# Tuning a minibinder against FliS

The target is the flagellar secretion chaperone FliS from Nevskiaceae.

Target sequence: MESQTVSYAAAVSQYQSASTFGGVIEATPHKLIELLYGGLIDRLAQARGAIGNGETQTKLRAVSSALSIVDHLRLSLDKKAGGAIASNLEMLYDYMARRLIEANASNNAAMIDEVLQLTRELKSGWDAVATS

Starting binder: MKFYDKDGRELTDEEAAEVFFEKGLKPVLDYLEANPPDDPEARELLRNLRRFPPAAFRELFRQ

The predicted pose of the binder on its target:
């Protein structure tokens, strides 16, 4: 079995295990994306701090977790009736993933900051659509 | 499931897409234009996102 599938589930579970949710989250699709953006911001902030502190192992774990979250965001698009719209947002997520890979390889905090800024804007827009 | 804006007004799927575009995607586009990437794929992304009206993103909110 491809470990990538396990990594996605583990990334989501790791983020949610800090709260008292049940095992399988019965979150709506909107709530799931909200949690994924929040987790991504947390992992990017952790990676940024680790670069600043020279904490290579912490950086590697945070970037790996962040990449898993981005992959999950991409997969959530594959479940919807798509077209050009799903492809455009997928391209944005792909760009973010590639920048994270570059940031990790070059230990470049500014590239982390770029992805963090993009994620914060996305989350702000997502959160502006509340659910009951 | 119903969607609401920050003032509590109920939104259609199209209105929810408009809120997401204006509050999330448009700022992303503005950032990338002010900080243009060298990446050809990111430039293509900017062109594609600007072609679509906000309501085109309603599929993200379809129940």
């Amino acid at each position: 079995m491809e470990s990538q599938t396990v990594s996605y589930a583990a990334a989501v579970s790791q983020y949610q295990s800090a709260s008292t949710f049940g095992g399988v989250i019965e979150a709506t699709p909107h709530k799931l994306i909200e949690l994924l953006y929040g987790g991504l911001i947390d992992r990017l902030a952790q990676a940024r701090g680790a670069i600043g502190n020279g904490e290579t192992q912490t950086k590697l774990r945070a970037v790996s977790s962040a990449l898993s979250i981005v992959d999950h965001l991409r997969l959530s698009l594959d479940k919807k009736a798509g077209g050009a719209i799903a492809s455009n947002l997928e391209m944005l997520y792909d760009y973010m993933a590639r920048r994270l890979i570059e940031a990790n390889a070059s230990n470049n905090a500014a590239m982390i900051d770029e992805v963090l800024q993009l994620t914060r804007e996305l989350k702000s827009g997502w959160d502006a659509v509340a659910t009951s | 499931m119903k969607f609401y804006d920050k003032d509590g007004r109920e939104l259609t799927d199209e209105e929810a897409a408009e809120v997401f575009f204006e509050k999330g995607l448009k700022p992303v586009l503005d950032y990338l234009e002010a900080n243009p990437p060298d990446d050809p794929e990111a430039r293509e992304l900017l062109r594609n996102l600007r072609r679509f009206p906000p309501a085109a993103f309603r599929e993200l909110f379809r129940q």

All structures and binding effects here are model predictions, so experiments might show something different.

## The binder's aromatic contacts

Round 1. With p.Phe61Val, predicted binding comes out far weaker than for the starting design, which remains the baseline. In binder helix 3, Phe61 rests against target Trp126 and Val129, whereas valine only grazes Trp126. Binder Phe3 and Ala16 also lose contacts, suggesting that the large ring supports the surrounding hydrophobic cluster.

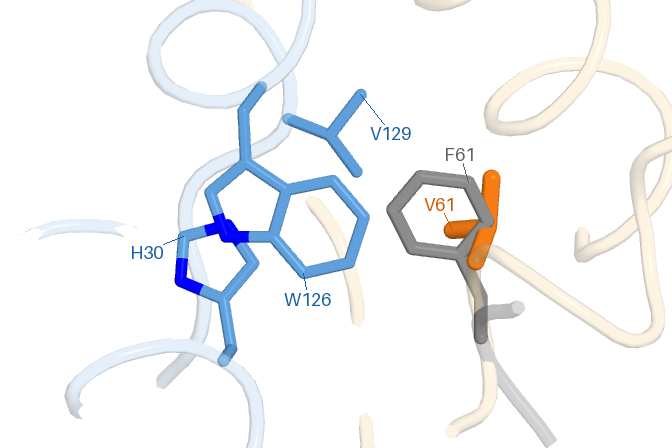
Close-up of p.Phe61Val, with the old side chain gray, the new one orange, and target His30, Trp126 and Val129 blue. Only one of the repeated predictions is pictured each time, with dashes for its possible hydrogen bonds; a bond that most other predictions lack is treated as absent in the text.

Round 2. Binding after p.Lys2Leu + p.Phe20Gly is predicted to be far weaker, and the pair is dropped. Binder Lys2 lies at the interface's edge, while Phe20 in helix 1 covers target Gly125 and Trp126. The mutant cannot be placed reliably. Glycine removes the ring and may loosen the helix, though its effect is not isolated.

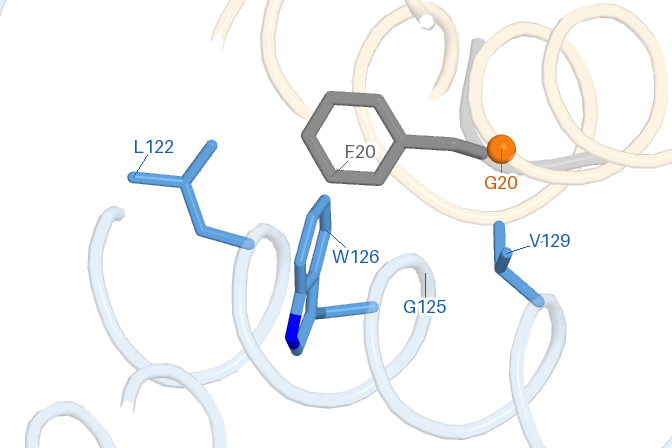
The p.Phe20Gly site beside target Leu122, Gly125, Trp126 and Val129.

## The binder's loops

Round 3. Incorporating p.Lys6Glu + p.Asp39Glu is expected to boost affinity, and this becomes the baseline. Binder Glu6 settles against target Ala128, which lysine only brushed. Binder Glu39 loses the salt bridge that aspartate made to target Arg98, and binder Leu60 loses a backbone hydrogen bond to target Lys80. These contacts do not readily explain the gain.

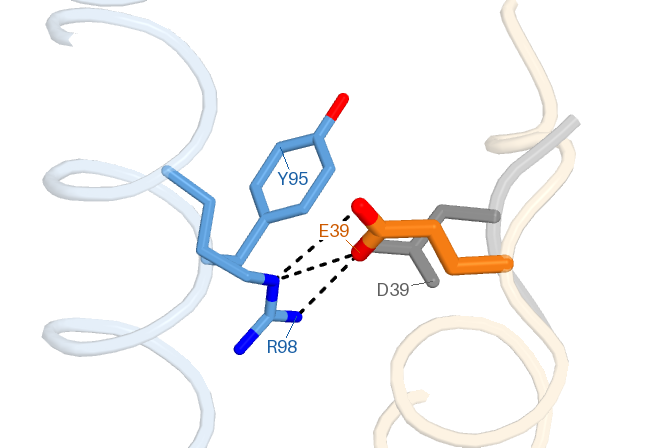
The p.Asp39Glu site with target Tyr95 and Arg98.

Round 4. In the presence of p.Tyr4Phe, modelled binding appears unaffected, so tyrosine stays. Packing against target Thr131 is lost, but either loop residue makes a backbone-to-backbone hydrogen bond with target Ala130. That bond needs no side-chain hydroxyl, which may explain the tolerance.

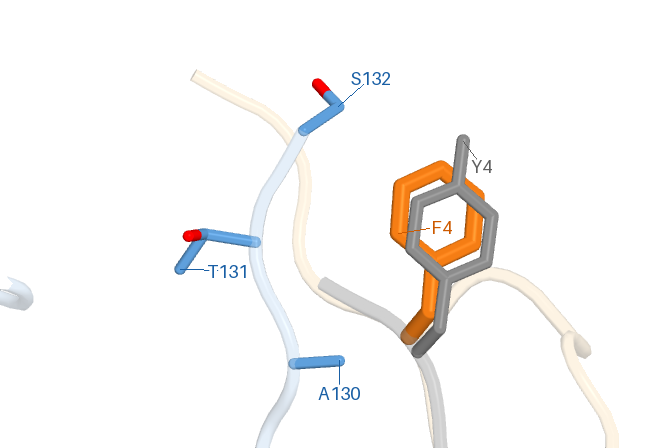
The p.Tyr4Phe site with target Ala130, Thr131 and Ser132.

## The binder's helices and adjoining loops

Round 5. With p.Met1Ser + p.Tyr31Thr + p.Phe52Leu, computed binding comes out stronger than for the baseline, and all three are carried forward. In binder helix 1, Tyr31 lay against target Glu114, Gln117 and Leu118. The smaller threonine keeps the latter two and hydrogen-bonds to target Gln117 and Glu121, plausibly suiting this partly polar surface.

Binder loop residue 52 shifts from target Ala84 and Ile85 to Ile85 and Asn88, while Ser1 gives up methionine's contacts with target Thr28 and Thr131. Binder Asn48 gains a hydrogen bond to target Asn88. No single mutation can take the credit.

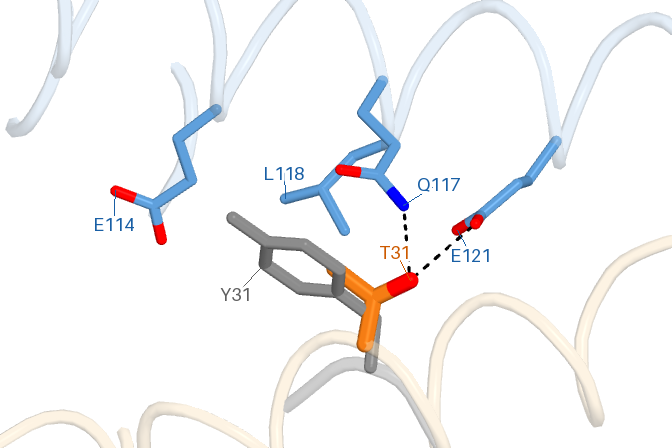
The p.Tyr31Thr site among target Glu114, Gln117, Leu118 and Glu121.

Round 6. Binding after p.Glu59Pro is predicted to be weaker, so the baseline holds. Binder Glu59 only skims target Lys80 and Ala81, and proline makes no lasting contact. With so little contact to lose, the likelier cost is distortion of helix 3, since proline lacks the amide hydrogen that helices use.

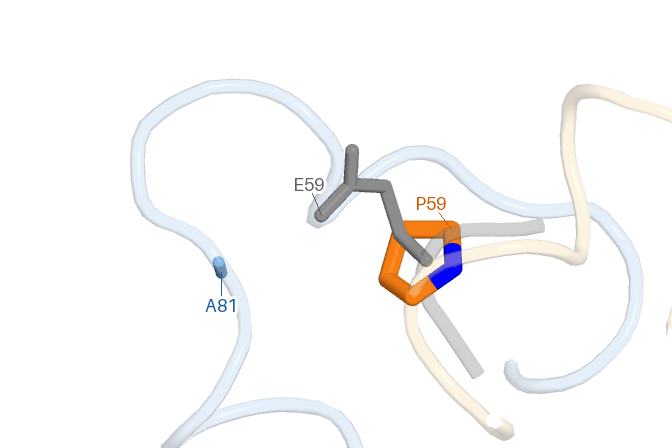
The p.Glu59Pro site near target Ala81.

Round 7. Incorporating p.Val28Leu + p.Asn48Leu is expected to reduce affinity sharply, and neither is kept. In binder helix 1, Leu28 meets target Leu92, Leu118 and Leu122 just as valine did, but may crowd them. In helix 2, Leu48 cannot make asparagine's hydrogen bond to target Asn88 and hardly reaches target Met91. Either change could be responsible.

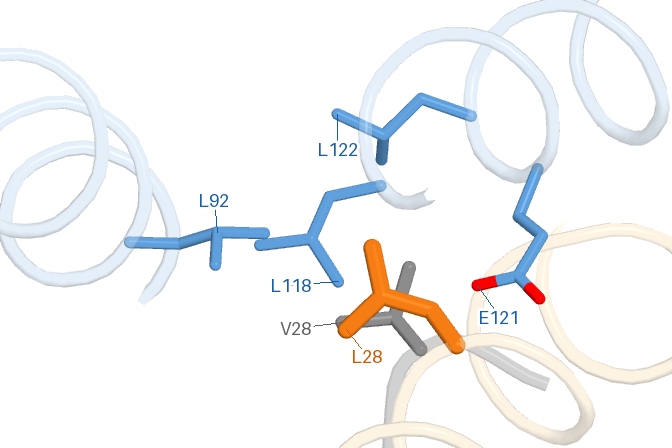
The p.Val28Leu site among target Leu92, Leu118, Glu121 and Leu122.

## The target's tail and charged patch

Round 8. In the presence of p.Tyr4Phe, now on the round 5 baseline, predicted binding appears unaffected, and the mutation is set aside. Packing narrows from target Ala130, Thr131 and Ser132 to Ser132 alone, while the backbone bond to Ala130 persists.

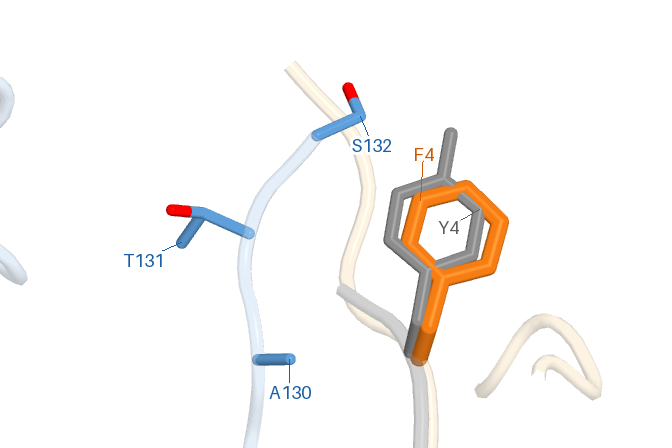
The p.Tyr4Phe site along target Ala130, Thr131 and Ser132.

Round 9. With p.Glu39Lys + p.Leu52Arg, modelled binding comes out weaker than for the baseline, which stands. Binder Glu39, which does form a salt bridge with target Arg98 in this baseline, gives way to a lysine paired with target Glu102. Binder Arg52 loses leucine's contacts with target Ile85 and Asn88. A charge may suit that partly hydrophobic spot poorly, but the two effects cannot be separated.

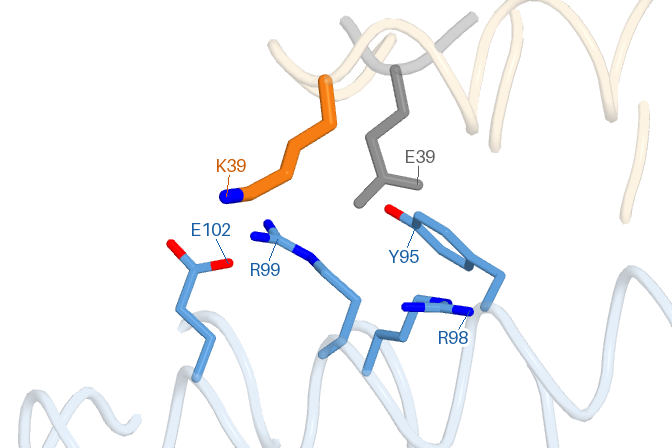
The p.Glu39Lys site with target Tyr95, Arg98, Arg99 and Glu102.

## The hydrophobic face and its edges

Round 10. Binding after p.Leu25Val + p.Leu60Ile is computed to be weaker, so both leucines stay. In binder helix 1, residue 25 loses its faint contact with target Leu89 and Leu122. In helix 3, Leu60 sat against target Leu89, whereas isoleucine only brushes Leu77, Leu89 and Trp126. Both replacements branch close to the backbone, which may fit these helical sites less well.

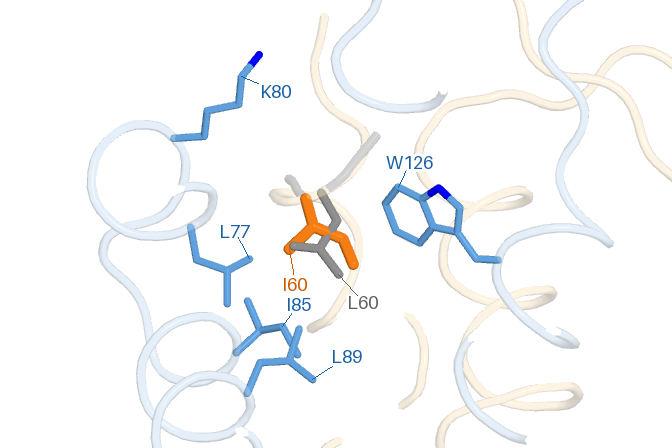
The p.Leu60Ile site among target Leu77, Lys80, Ile85, Leu89 and Trp126.

Round 11. Incorporating p.Tyr4Arg is not expected to alter affinity appreciably, and the baseline is unchanged. The ring's packing along target Ala130 to Ser132 disappears, but the backbone bond to Ala130 survives, and binder Lys2 gains a backbone hydrogen bond to target Ser132. Position 4 seems to contribute mainly through its backbone.

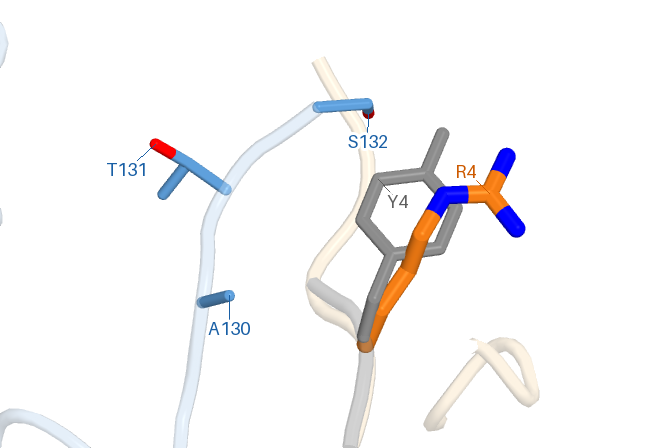
The p.Tyr4Arg site with target Ala130, Thr131 and Ser132.

Round 12. In the presence of p.Glu39Asp, predicted binding appears unaffected, and glutamate is retained. Either acid reaches target Arg98 for a salt bridge, so length seems unimportant. This reversal hints that binder Glu6 drove the round 3 gain, although the background has since changed.

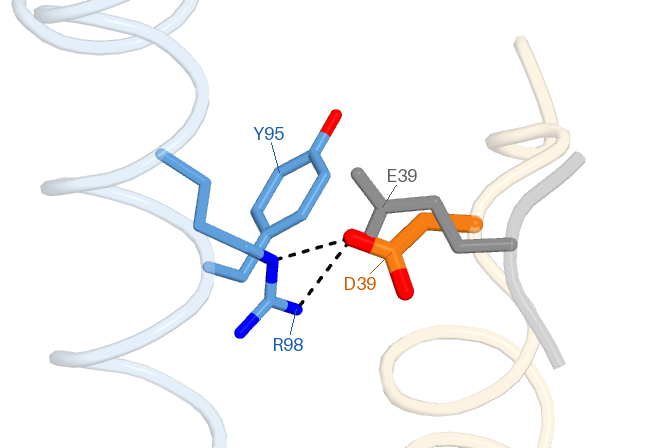
The p.Glu39Asp site beside target Tyr95 and Arg98.

Round 13. With p.Tyr4Arg + p.Lys23Met + p.Val28Ile, computed binding comes out far weaker than for the baseline, and the set is discarded. No dependable bound structure emerges. In the baseline, binder Lys23 lies against target Ala128, and Val28 against target Leu92, Leu118 and Leu122. Since p.Tyr4Arg alone is tolerated, suspicion falls on the helix 1 changes. Both enlargements of Val28 accompany large losses, but neither is tested alone.

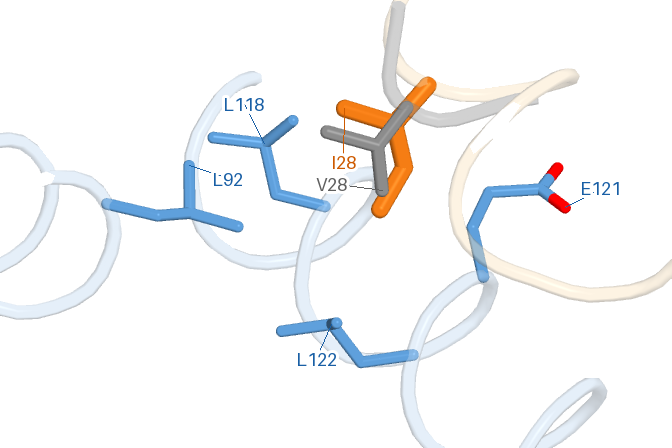
The p.Val28Ile site among target Leu92, Leu118, Glu121 and Leu122.

Round 14. Binding after p.Phe3Val + p.Pro37Val is predicted to be far weaker, so neither loop change is adopted. Binder Phe3 spans target His30, Val129 and Thr131, while valine reaches only Val129. Binder Pro37 rests on target Tyr95, which its replacement merely grazes. Lost aromatic reach, lost loop rigidity or both could account for the drop.

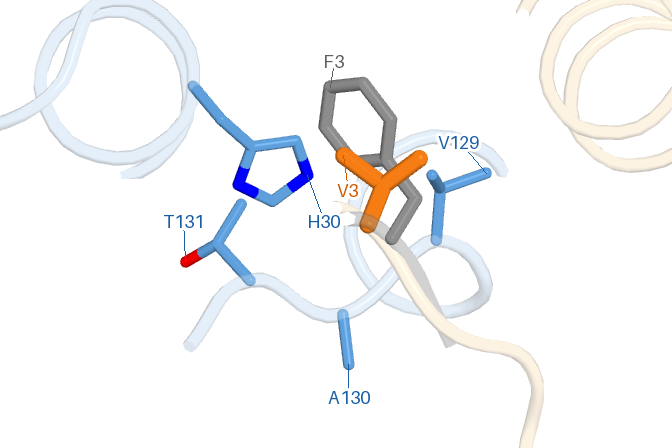
The p.Phe3Val site with target His30, Val129, Ala130 and Thr131.

Round 15. Incorporating p.Phe57Ala is expected to boost affinity, and it joins the baseline. Alanine in binder helix 3 keeps the ring's contact with target Ile85. Binder Leu52, Glu59 and Leu60 gain contacts with target Ala84, Gly82 and Ile85, respectively, suggesting that less bulk lets this region settle closer. The hydrogen bond from binder Asn48 to target Asn88 is lost, so it seems dispensable.

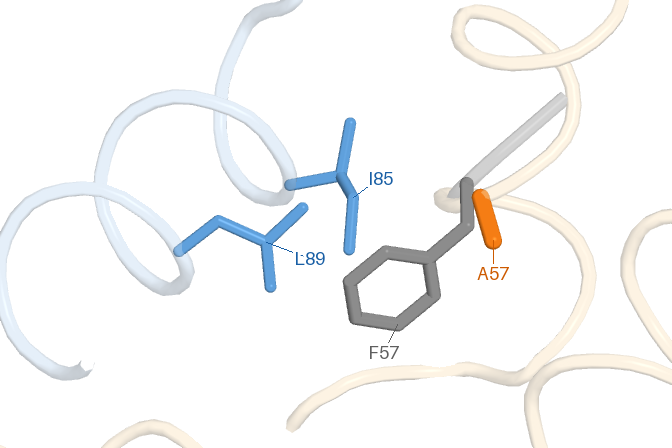
The p.Phe57Ala site beside target Ile85 and Leu89.

## The binder's N-terminal loop

Round 16. In the presence of p.Leu11Gly, modelled binding appears greatly diminished, and leucine stays. Binder Leu11 scarcely reaches target Val129, and glycine has no stable contact. Yet binder Phe3 loses target His30 and Thr131, and Tyr4 loses its backbone bond to target Ala130. Leucine probably braces the loop that presents them.

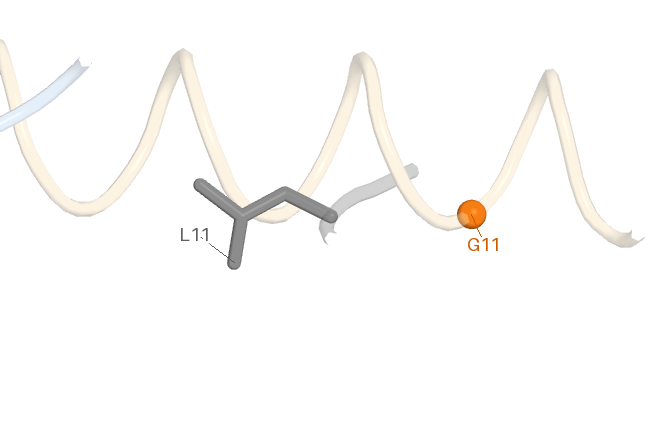
The p.Leu11Gly site, with the old binder overlaid on the new pose and no target residue close enough to draw.

Round 17. With p.Tyr4Phe, predicted binding comes out about equal to the round 15 baseline, which is kept. Phenylalanine preserves the backbone bond to target Ala130 and the contact with Ser132, and adds Thr131 without evident benefit.

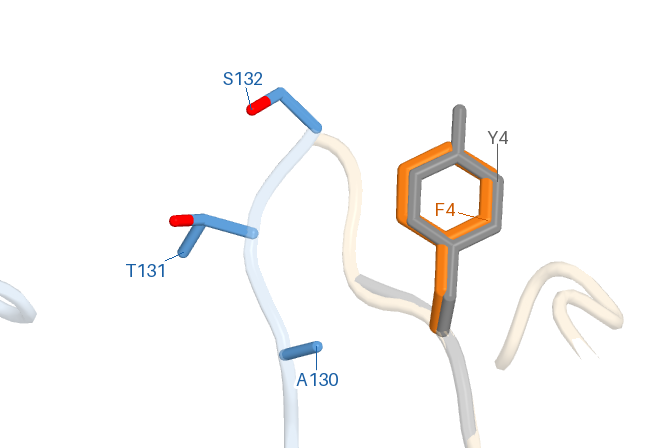
The p.Tyr4Phe site beside target Ala130, Thr131 and Ser132.

## The whole interface

The best design is that of round 15, carrying p.Met1Ser + p.Lys6Glu + p.Tyr31Thr + p.Asp39Glu + p.Phe52Leu + p.Phe57Ala. It is predicted to bind far better than the start, with a confidently modelled interface.

Final binder: SKFYDEDGRELTDEEAAEVFFEKGLKPVLDTLEANPPDEPEARELLRNLRRLPPAAARELFRQ

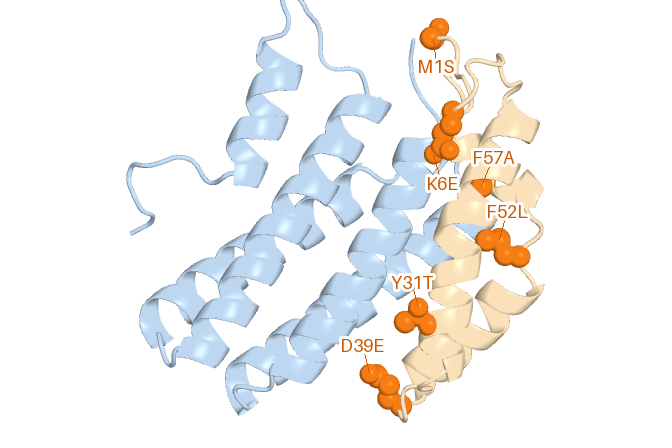
The final complex, with the target pale blue, the binder pale orange and side chains that differ from the start as orange spheres.

The predictions favor large aromatics at binder positions 3, 20 and 61, around target His30, Trp126 and Val129, although only Phe61 is tested alone. They also favor keeping compact Val28 against target Leu92, Leu118 and Leu122, Pro37 on target Tyr95, and Leu60 on target Leu89. Beside target Ile85, a small residue at binder position 57 does better than a ring.

At the edges, the favored binder has Glu6, a hydrogen-bonding Thr31 and a nonpolar Leu52, each introduced alongside other changes. Either acid serves at position 39, opposite target Arg98. Position 4 accepts tyrosine, phenylalanine or arginine, all keeping the backbone bond to target Ala130.

The predictions argue against shrinking the binder's aromatic anchors, putting proline at 59 or replacing Leu11 with glycine. Less certainly, they disfavor enlarging Val28, charging position 52 and β-branching at 25 or 60. Residues that hardly meet FliS can still matter, probably by holding the contacting ones in place.